# Designing a minibinder against a UTRA domain

The site on this UTRA domain protein from Actinomycetes poses a mixed chemical problem. Hydrophobic side chains lie among arginines and acidic residues, beside a strand whose backbone is available for pairing. A binder must cover the nonpolar surface while accommodating the charges around it.

Target sequence: MAELVGLPTRLHIGGHTSDTRVLGTSRRPATAAERAALEIAEGAEVFDVRRLRYADGVPLSVDTAYFPAELVPDLLEQPLGGSLYELCQVRYGLQADSSTETIEVVSANPREAEWLDVPHRRPLLAITRVTRNTDGRPFEFSYDLFRADRVRLTATMTSAVAQESRGVDGKVERVVSRLAAHRRPDDTLLA

Starting binder, 65 residues: MKKKGYVKIDLDFYSDDKEFTRNVALVAAVLVAHKLRKEDPELEEVYAEVKTSDGETFRFAIELE

Co-folded model of the target and the binder:
């Protein structure tokens, strides 16, 4: 059986994030990659929402989310600085039921470096996610770039039993993570 | 045998956007998991319990590939 490793863990990223800056929005035909991720037809449109998220006034992530326009027809008329999942649930009845996620390390391009206040080519943690409604239909494809240098790791390990679920919602989320250097997808996925 | 680790992380962060807070917790868990893998290359999975400043707890099973 696997062994636990005891390391003190305390991470300090900052206190309360109160700022989100909408960097841009658009309505446009989906790219091939977006059509595949969202399972929508050729010619179907997406809303593209890009936001810069802060913690204590310091840039933390650039989040890009793509939504099938037919599922969220007036999305760009809504406030976009809060939880987009809550917005989707309350306004459109789209409830995040499952997701698939990939986490990779990428290099910051010049625009991302400027937004995140990091040097050019600084490694970023990229989370790619497709989120499905309770009926199994994808309603969000997202690409979130986190600066990793804001996280200081001091781990505390215990030999306690690994148990799935109890606590507030009790759920253990399973994530597959691969930290291999990758060439970025084409710029249409990231722009 | 699959080698597993367990880590408890106190994350000094929260926000009004629970999905964003969860994503930050996930980033923290992944970074810790890969740091452990660097020191123990046989490690295949890390269970991470992340407690945020507002008392929320997020639990992840990070499969390392």
């Amino acid at each position: 059986m696997a062994e636990l490793v005891g390391l003190p863990t305390r991470l300090h990223i900052g206190g309360h994030t109160s700022d989100t800056r909408v960097l841009g929005t658009s309505r446009r035909p989906a790219t091939a990659a977006e059509r595949a991720a969202l399972e929508i037809a050729e010619g179907a449109e997406v809303f593209d929402v890009r936001r810069l998220r802060y913690a204590d006034g310091v840039p933390l992530s650039v989040d890009t989310a793509y939504f099938p326009a037919e599922l969220v027809p007036d999305l760009l008329e809504q406030p976009l600085g809060g939880s987009l999942y809550e917005l989707c649930q309350v306004r459109y009845g789209l409830q995040a039921d499952s997701s698939t996620e990939t986490i990779e390390v990428v290099s910051a391009n010049p625009r991302e470096a400027e937004w995140l206040d990091v040097p050019h080519r600084r490694p970023l943690l990229a989370i790619t996610r497709v989120t499905r409604n309770t009926d199994g239909r994808p309603f969000e494809f997202s690409y979130d770039l986190f600066r990793a240098d804001r996280v200081r790791l001091t781990a505390t390990m215990t030999s306690a039993v690994a148990q799935e679920s109890r606590g507030v919602d009790g759920k253990v989320e399973r994530v597959v993570s691969r930290l291999a250097a990758h060439r970025r997808p084409d710029d249409t996925l990231l722009a | 045998m699959k080698k597993k680790g367990y880590v408890k992380i106190d994350l000094d962060f929260y926000s009004d956007d629970k999905e964003f807070t969860r994503n930050v917790a996930l980033v923290a868990a992944v970074l810790v998991a890969h740091k452990l893998r660097k020191e123990d290359p046989e490690l295949e999975e890390v269970y991470a319990e992340v407690k945020t400043s507002d008392g929320e707890t997020f639990r992840f099973a990070i499969e390392l590939e």

All structures and binding outcomes here are computed, with no experimental affinity data behind them. In the starting model, the binder's helix lies across target Ile103, Leu125 and Phe146, its first strand pairs near the target's N-terminus, and its third strand pairs with target Glu173, Val175 and Ser177. Each step makes replacements in the current lead, the best binder so far.

## 1. L26F and H34D

Against the starting design, L26F with H34D likely loses on binding. Before the change, binder Leu26 rests on target Ile103 and Val175, and binder His34 hydrogen-bonds to target Ser177. The variant has no reliable modelled placement, so neither replacement can be singled out.

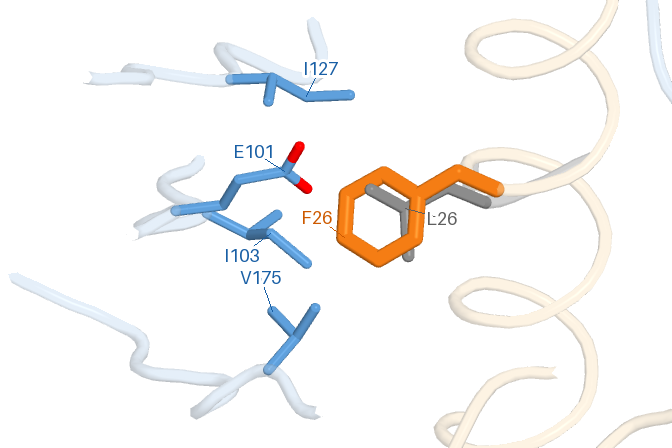
L26F is shown near target Ile103 and Val175, with the old side chain gray, the new one orange and target residues blue. Only one of the repeated predictions is pictured each time, with dashes for its possible hydrogen bonds; the text follows the consensus of the predictions, so the two can differ.

## 2. I9T and L26F

For this binder, I9T with L26F is predicted to hinder binding. Binder Ile9, in the first strand, originally contacts target Leu11, but the new complex is too uncertain to interpret. Both variants so far share L26F, suggesting that the larger ring fits poorly in these surroundings.

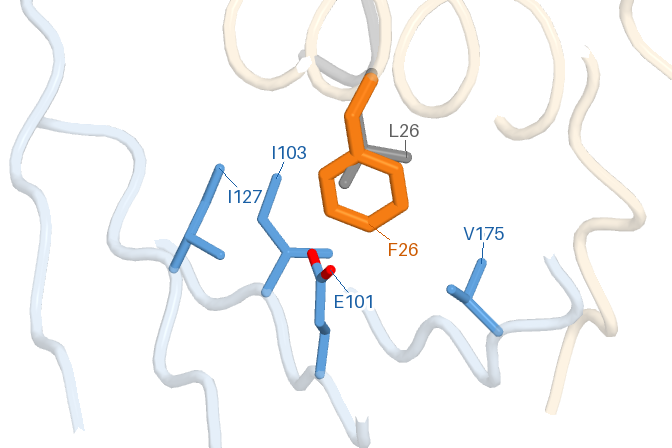
L26F is shown with target Glu101, Ile103, Ile127 and Val175.

## 3. I9T and E19Q

Calculations indicate that I9T with E19Q favors complex formation, and both are carried forward. Binder Thr9 gives up the contact with target Leu11. In the helix, binder Gln19 sheds a negative charge and stays against target Tyr85, while binder Asp17 gains a hydrogen bond to target Ser83. A neutral amide may suit this edge of the site, although its effect is not isolated.

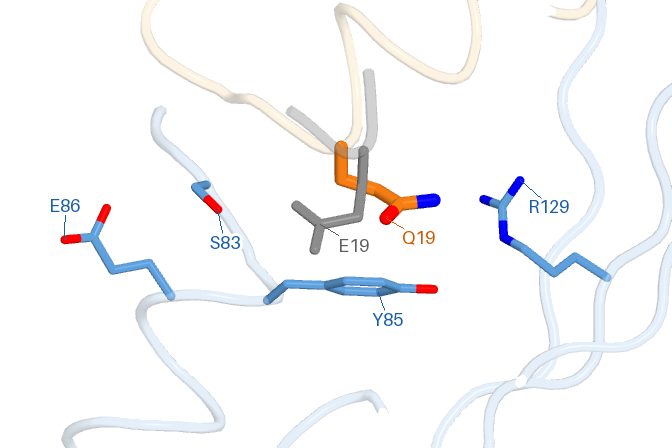
E19Q is shown with target Ser83, Tyr85, Glu86 and Arg129.

## 4. Y14W, R37T, F60M and E63Q

Together, Y14W, R37T, F60M and E63Q are a predicted regression from the current lead. Binder Trp14 settles against target His16, but Met60 only grazes target Glu173, where Phe60 sits firmly. Binder Gln63 preserves the strand pairing, and position 37 makes no lasting contact. Poorer packing at position 60 and loss of the hydrogen bond to target Ser83 may contribute.

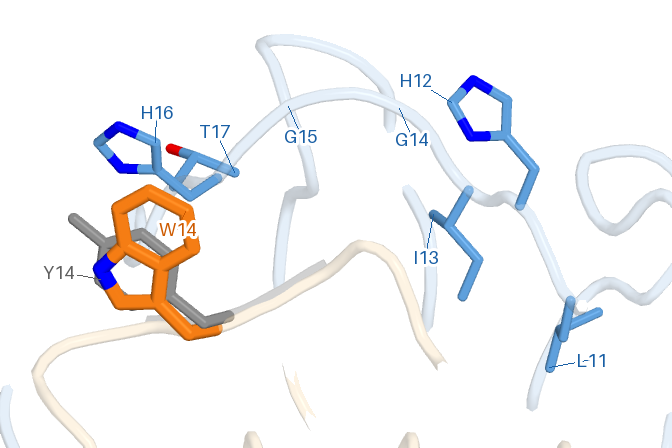
Y14W is shown with target Gly15, His16 and Thr17.

## 5. Y14A and F20M

Grafting Y14A and F20M onto the current lead greatly loosens its predicted grip, leaving no dependable bound arrangement. In the lead, binder Tyr14 only brushes the target, whereas Phe20 nestles among target Ser18, Arg53, Leu60 and Phe146. Losing this well-embedded ring is the more plausible cause.

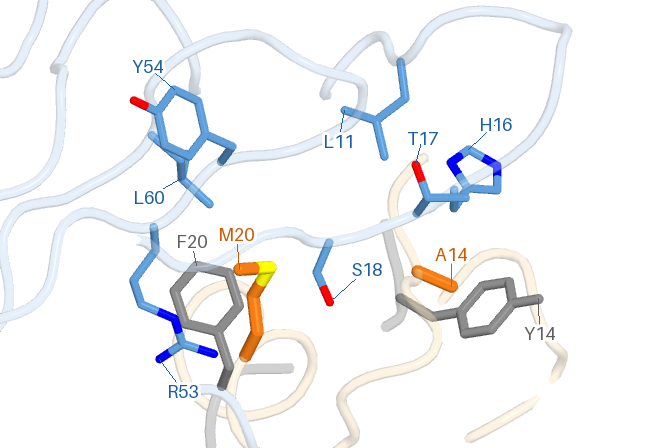
F20M and Y14A are shown with target His16, Thr17, Arg53 and Leu60.

## 6. L31K and F60M

Against the current lead, L31K with F60M likely ties on binding, and neither is kept. Binder Leu31 lies against target Leu125 and Ala148. Lys31 instead hydrogen-bonds to the backbone of target Ala148 and Val151, while binder Met60 again makes only slight contact. The new polar bonds may offset the lost packing.

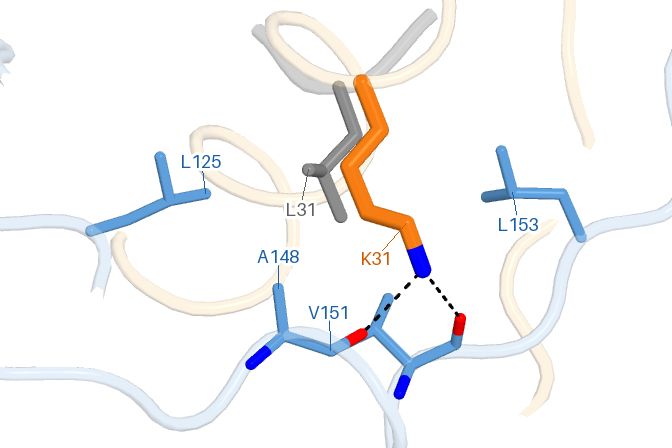
L31K is shown with target Leu125, Ala148, Val151 and Leu153.

## 7. Y6F, Y14D, N23L and E65D

The combination of Y6F, Y14D, N23L and E65D is expected to hinder binding. Binder positions 6 and 14 remain marginal contacts. In the helix, Leu23 reaches target Ile127 and Asp144 but cannot make the hydrogen bond from Asn23 to target Arg129. Binder Asp65 trades contact with target Val176 for a salt bridge to target Arg178. A nonpolar side chain between charged groups may be costly, and the bond to target Ser83 also disappears.

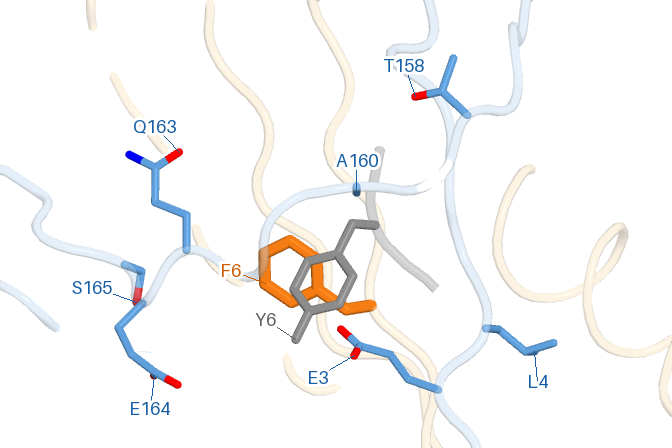
Y6F is shown with target Leu4, Gln163 and Ser165.

## 8. Q19E and D54N

Calculations indicate that Q19E with D54N disfavors complex formation. The restored binder Glu19 keeps its contact with target Tyr85 and adds a salt bridge to target Arg129, but binder Asp17 loses its hydrogen bond to target Ser83. Loop position 54 has no persistent contact in either form. The result agrees with step 3 in suggesting a preference for glutamine, despite the extra ion pair.

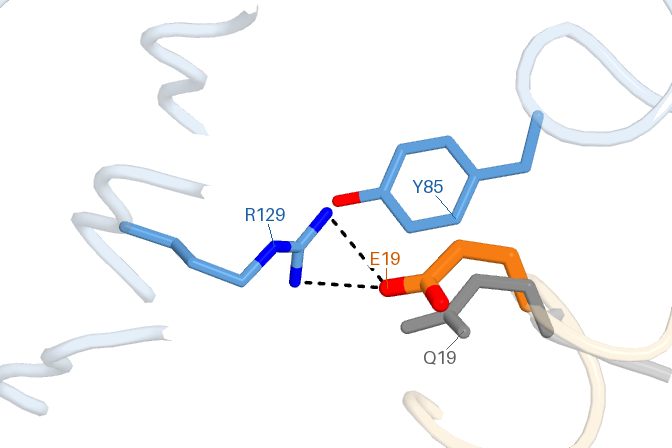
Q19E is shown with target Tyr85 and Arg129.

## 9. Y14T, H34D and E65Q

The set Y14T, H34D and E65Q is a predicted improvement and becomes the current lead. Binder Asp34 exchanges histidine's hydrogen bond to target Ser177 for a salt bridge with target Arg183, still touching target Leu179. Binder Gln65 retains its strand pairing and hydrogen-bonds to target Arg178, while Thr14 remains peripheral. Better pairing with these arginines is a plausible explanation.

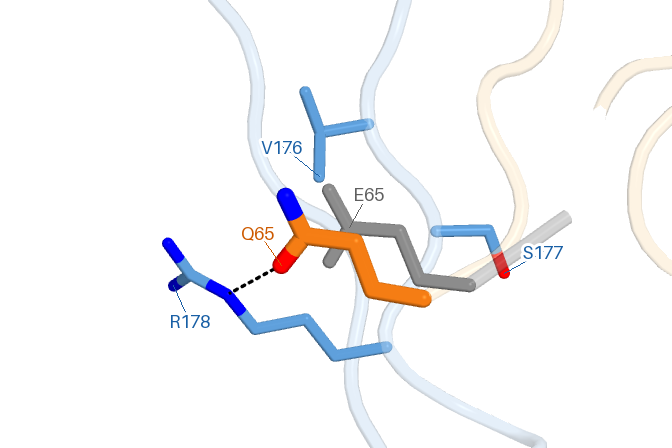
E65Q is shown with target Val176, Ser177 and Arg178.

## 10. G5E, L26F and L31M

Adding G5E, L26F and L31M sharply loosens the modelled grip on the target. Relative to the leucines they replace, binder Phe26 loses target Val175 and Met31 loses target Ala148. Binder Glu5 has no steady partner, and Gln65 loses its backbone bond to target Ser177. Crowding by the new ring could be disturbing the paired strand.

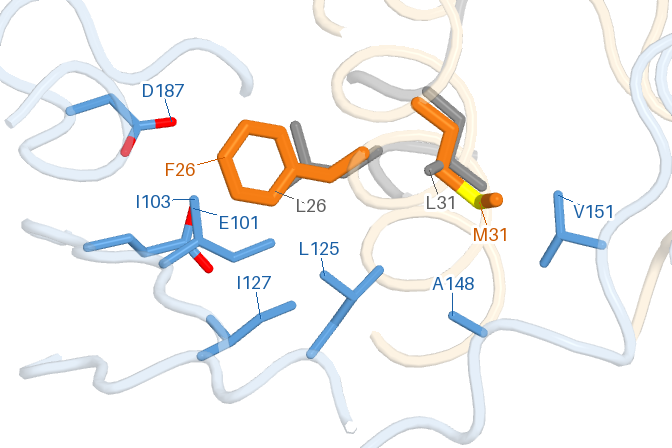
L31M and L26F are shown with target Ile103, Leu125, Ile127 and Ala148.

## 11. D34E and T57I

Against the current lead, D34E with T57I likely loses on binding. The longer binder Glu34 hydrogen-bonds to target Ser177 and no longer forms the salt bridge with target Arg183. Binder Lys38 also leaves that arginine, while position 57 stays clear of the target. Side-chain length appears to matter here as well as charge.

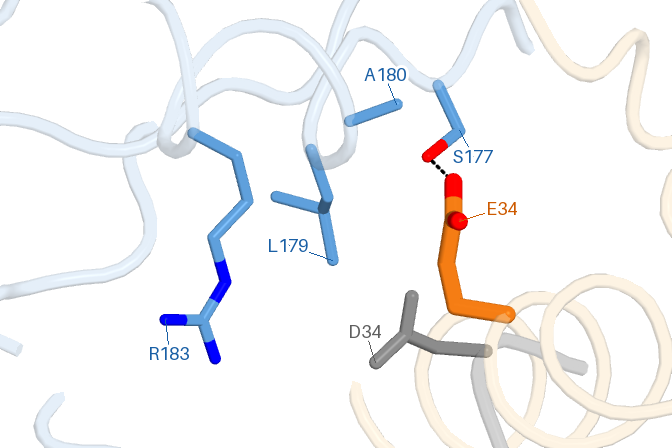
D34E is shown with target Ser177, Leu179 and Arg183.

## 12. L26F, V30A, L31M and I62V

For this binder, L26F, V30A, L31M and I62V together are predicted to help binding, and all are retained. Binder Phe26 keeps leucine's contacts with target Ile103, Ile127 and Val175 and adds target Glu101. Binder Ala30 gives up target Leu179, Met31 gives up target Ala148, and Val62 packs more closely on target Val175 than isoleucine does. The smaller residues at 30 and 62, absent in steps 1, 2 and 10, may make room for the ring.

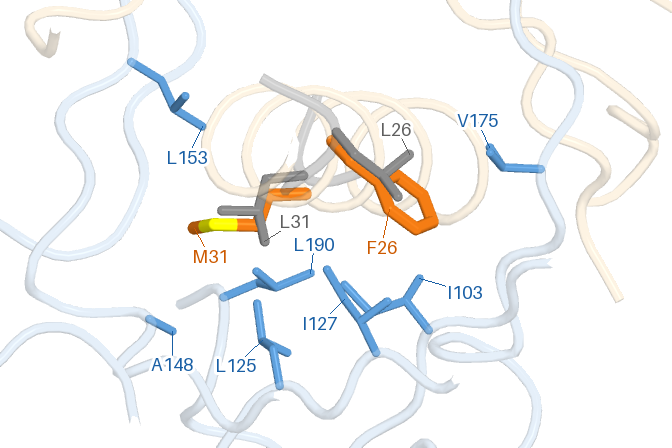
L26F and L31M are shown with target Ile103, Leu125, Ile127 and Val175.

## 13. Y47M, F58L and F60L

Calculations indicate that Y47M, F58L and F60L strongly disfavor complex formation. Binder Met47 keeps tyrosine's contact with target Val172, and Leu58 just reaches target Glu173. Binder Leu60 and Val62 both lose target Val175, and Phe26 loses target Ile103. Removing aromatic bulk from the sheet may unsettle the packing that supports the helix.

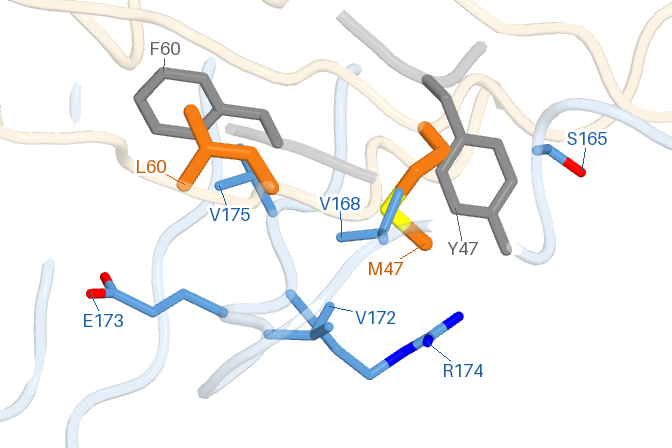
Y47M and F60L are shown with target Val172, Glu173 and Val175.

## 14. G5E and K35E

The pair G5E and K35E is a computed improvement and joins the current lead. Binder Glu5 skims target Val5, and position 35 has no stable contact before or after. Elsewhere, binder Asp10 gains a salt bridge with target Arg10. Added negative charge may suit the arginine-rich surface, but direct contacts at the replaced positions do not explain the gain.

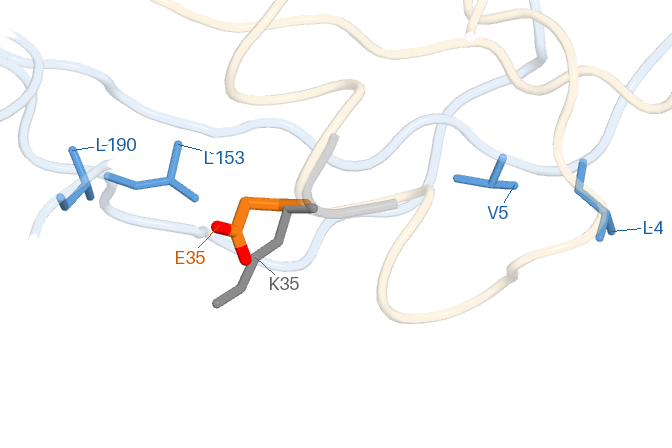
K35E is shown with target Leu4, Val5, Leu153 and Leu190.

## 15. E35D and Y47I

Grafting E35D and Y47I onto the current lead improves its predicted grip, and both are kept. Binder Asp35 remains without a partner, and position 47 moves its faint contact from target Val172 to Val168. The binder shifts: its Val27 gains target Ile127 and Val151, and its Arg59 hydrogen-bonds to the backbone of target Asp169. Its first strand loses contacts with target Arg10 and Leu11. The benefit therefore seems indirect.

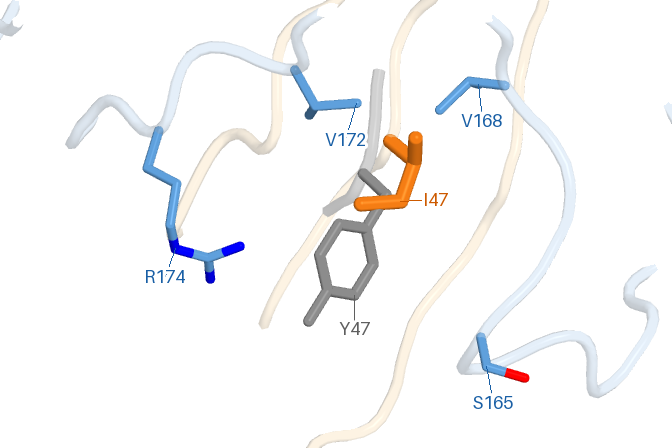
Y47I is shown with target Ser165, Val168, Val172 and Arg174.

## 16. Q19N and F60M

Against the current lead, Q19N with F60M likely loses heavily on binding, and neither is kept. In the lead, binder Gln19 contacts target Tyr85, and Phe60 covers target Glu173 and Val175. A shorter amide and a missing ring could weaken both regions, but the variant's placement is too uncertain to tell.

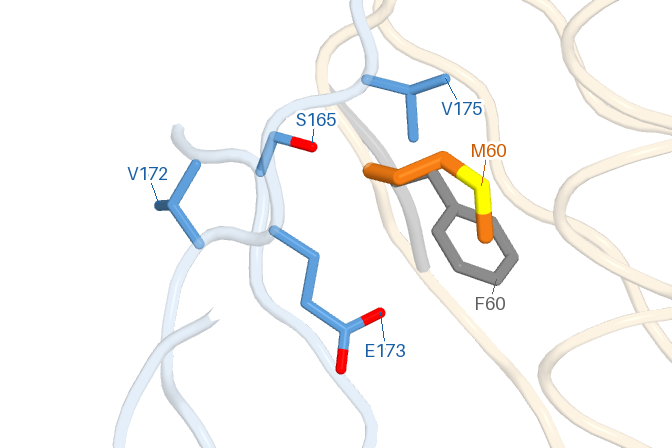
F60M is shown with target Ser165, Val172, Glu173 and Val175.

## The final design

The best design is the lead from step 15, which has a confidently modelled interface and is predicted to bind far better than the start. It carries G5E, I9T, Y14T, E19Q, L26F, V30A, L31M, H34D, K35D, Y47I, I62V and E65Q.

Final sequence: MKKKEYVKTDLDFTSDDKQFTRNVAFVAAAMVADDLRKEDPELEEVIAEVKTSDGETFRFAVELQ

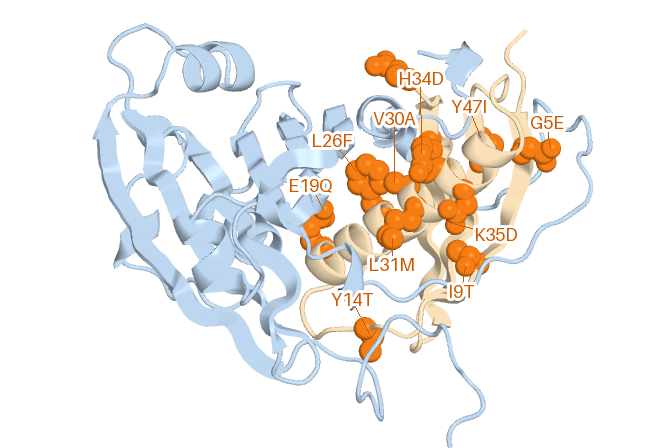
The final complex is shown with the target pale blue, the binder pale orange and side chains that differ from the start as orange spheres.

## What this target wants from a binder

The predictions favor a hydrophobic helix face beside a paired strand. Binder Phe20 covers target Arg53, Leu60 and Phe146, while binder Phe26, Val27 and Met31 cover the patch around target Ile103, Leu125, Ile127 and Val151. The ring at 26 is favored only alongside the smaller Ala30 and Val62. Binder positions 59, 61, 63 and 65 pair through their backbones with target Glu173, Val175 and Ser177, with binder Phe60 packing alongside.

Around this core, the models favor polar side chains of suitable length: binder Asp17 for target Arg53, Arg22 for target Glu101 and Glu173, Asn23 for target Arg129, and Asp34 for target Arg183. Glutamine suits binder positions 19 and 65, beside target Tyr85 and Arg178 respectively.

Since replacements come in groups, individual attributions remain tentative. The predictions argue against removing the rings at binder positions 20 and 60, enlarging 26 without making room, making 23 nonpolar, lengthening Asp34, or assuming that an extra salt bridge is enough to improve a design.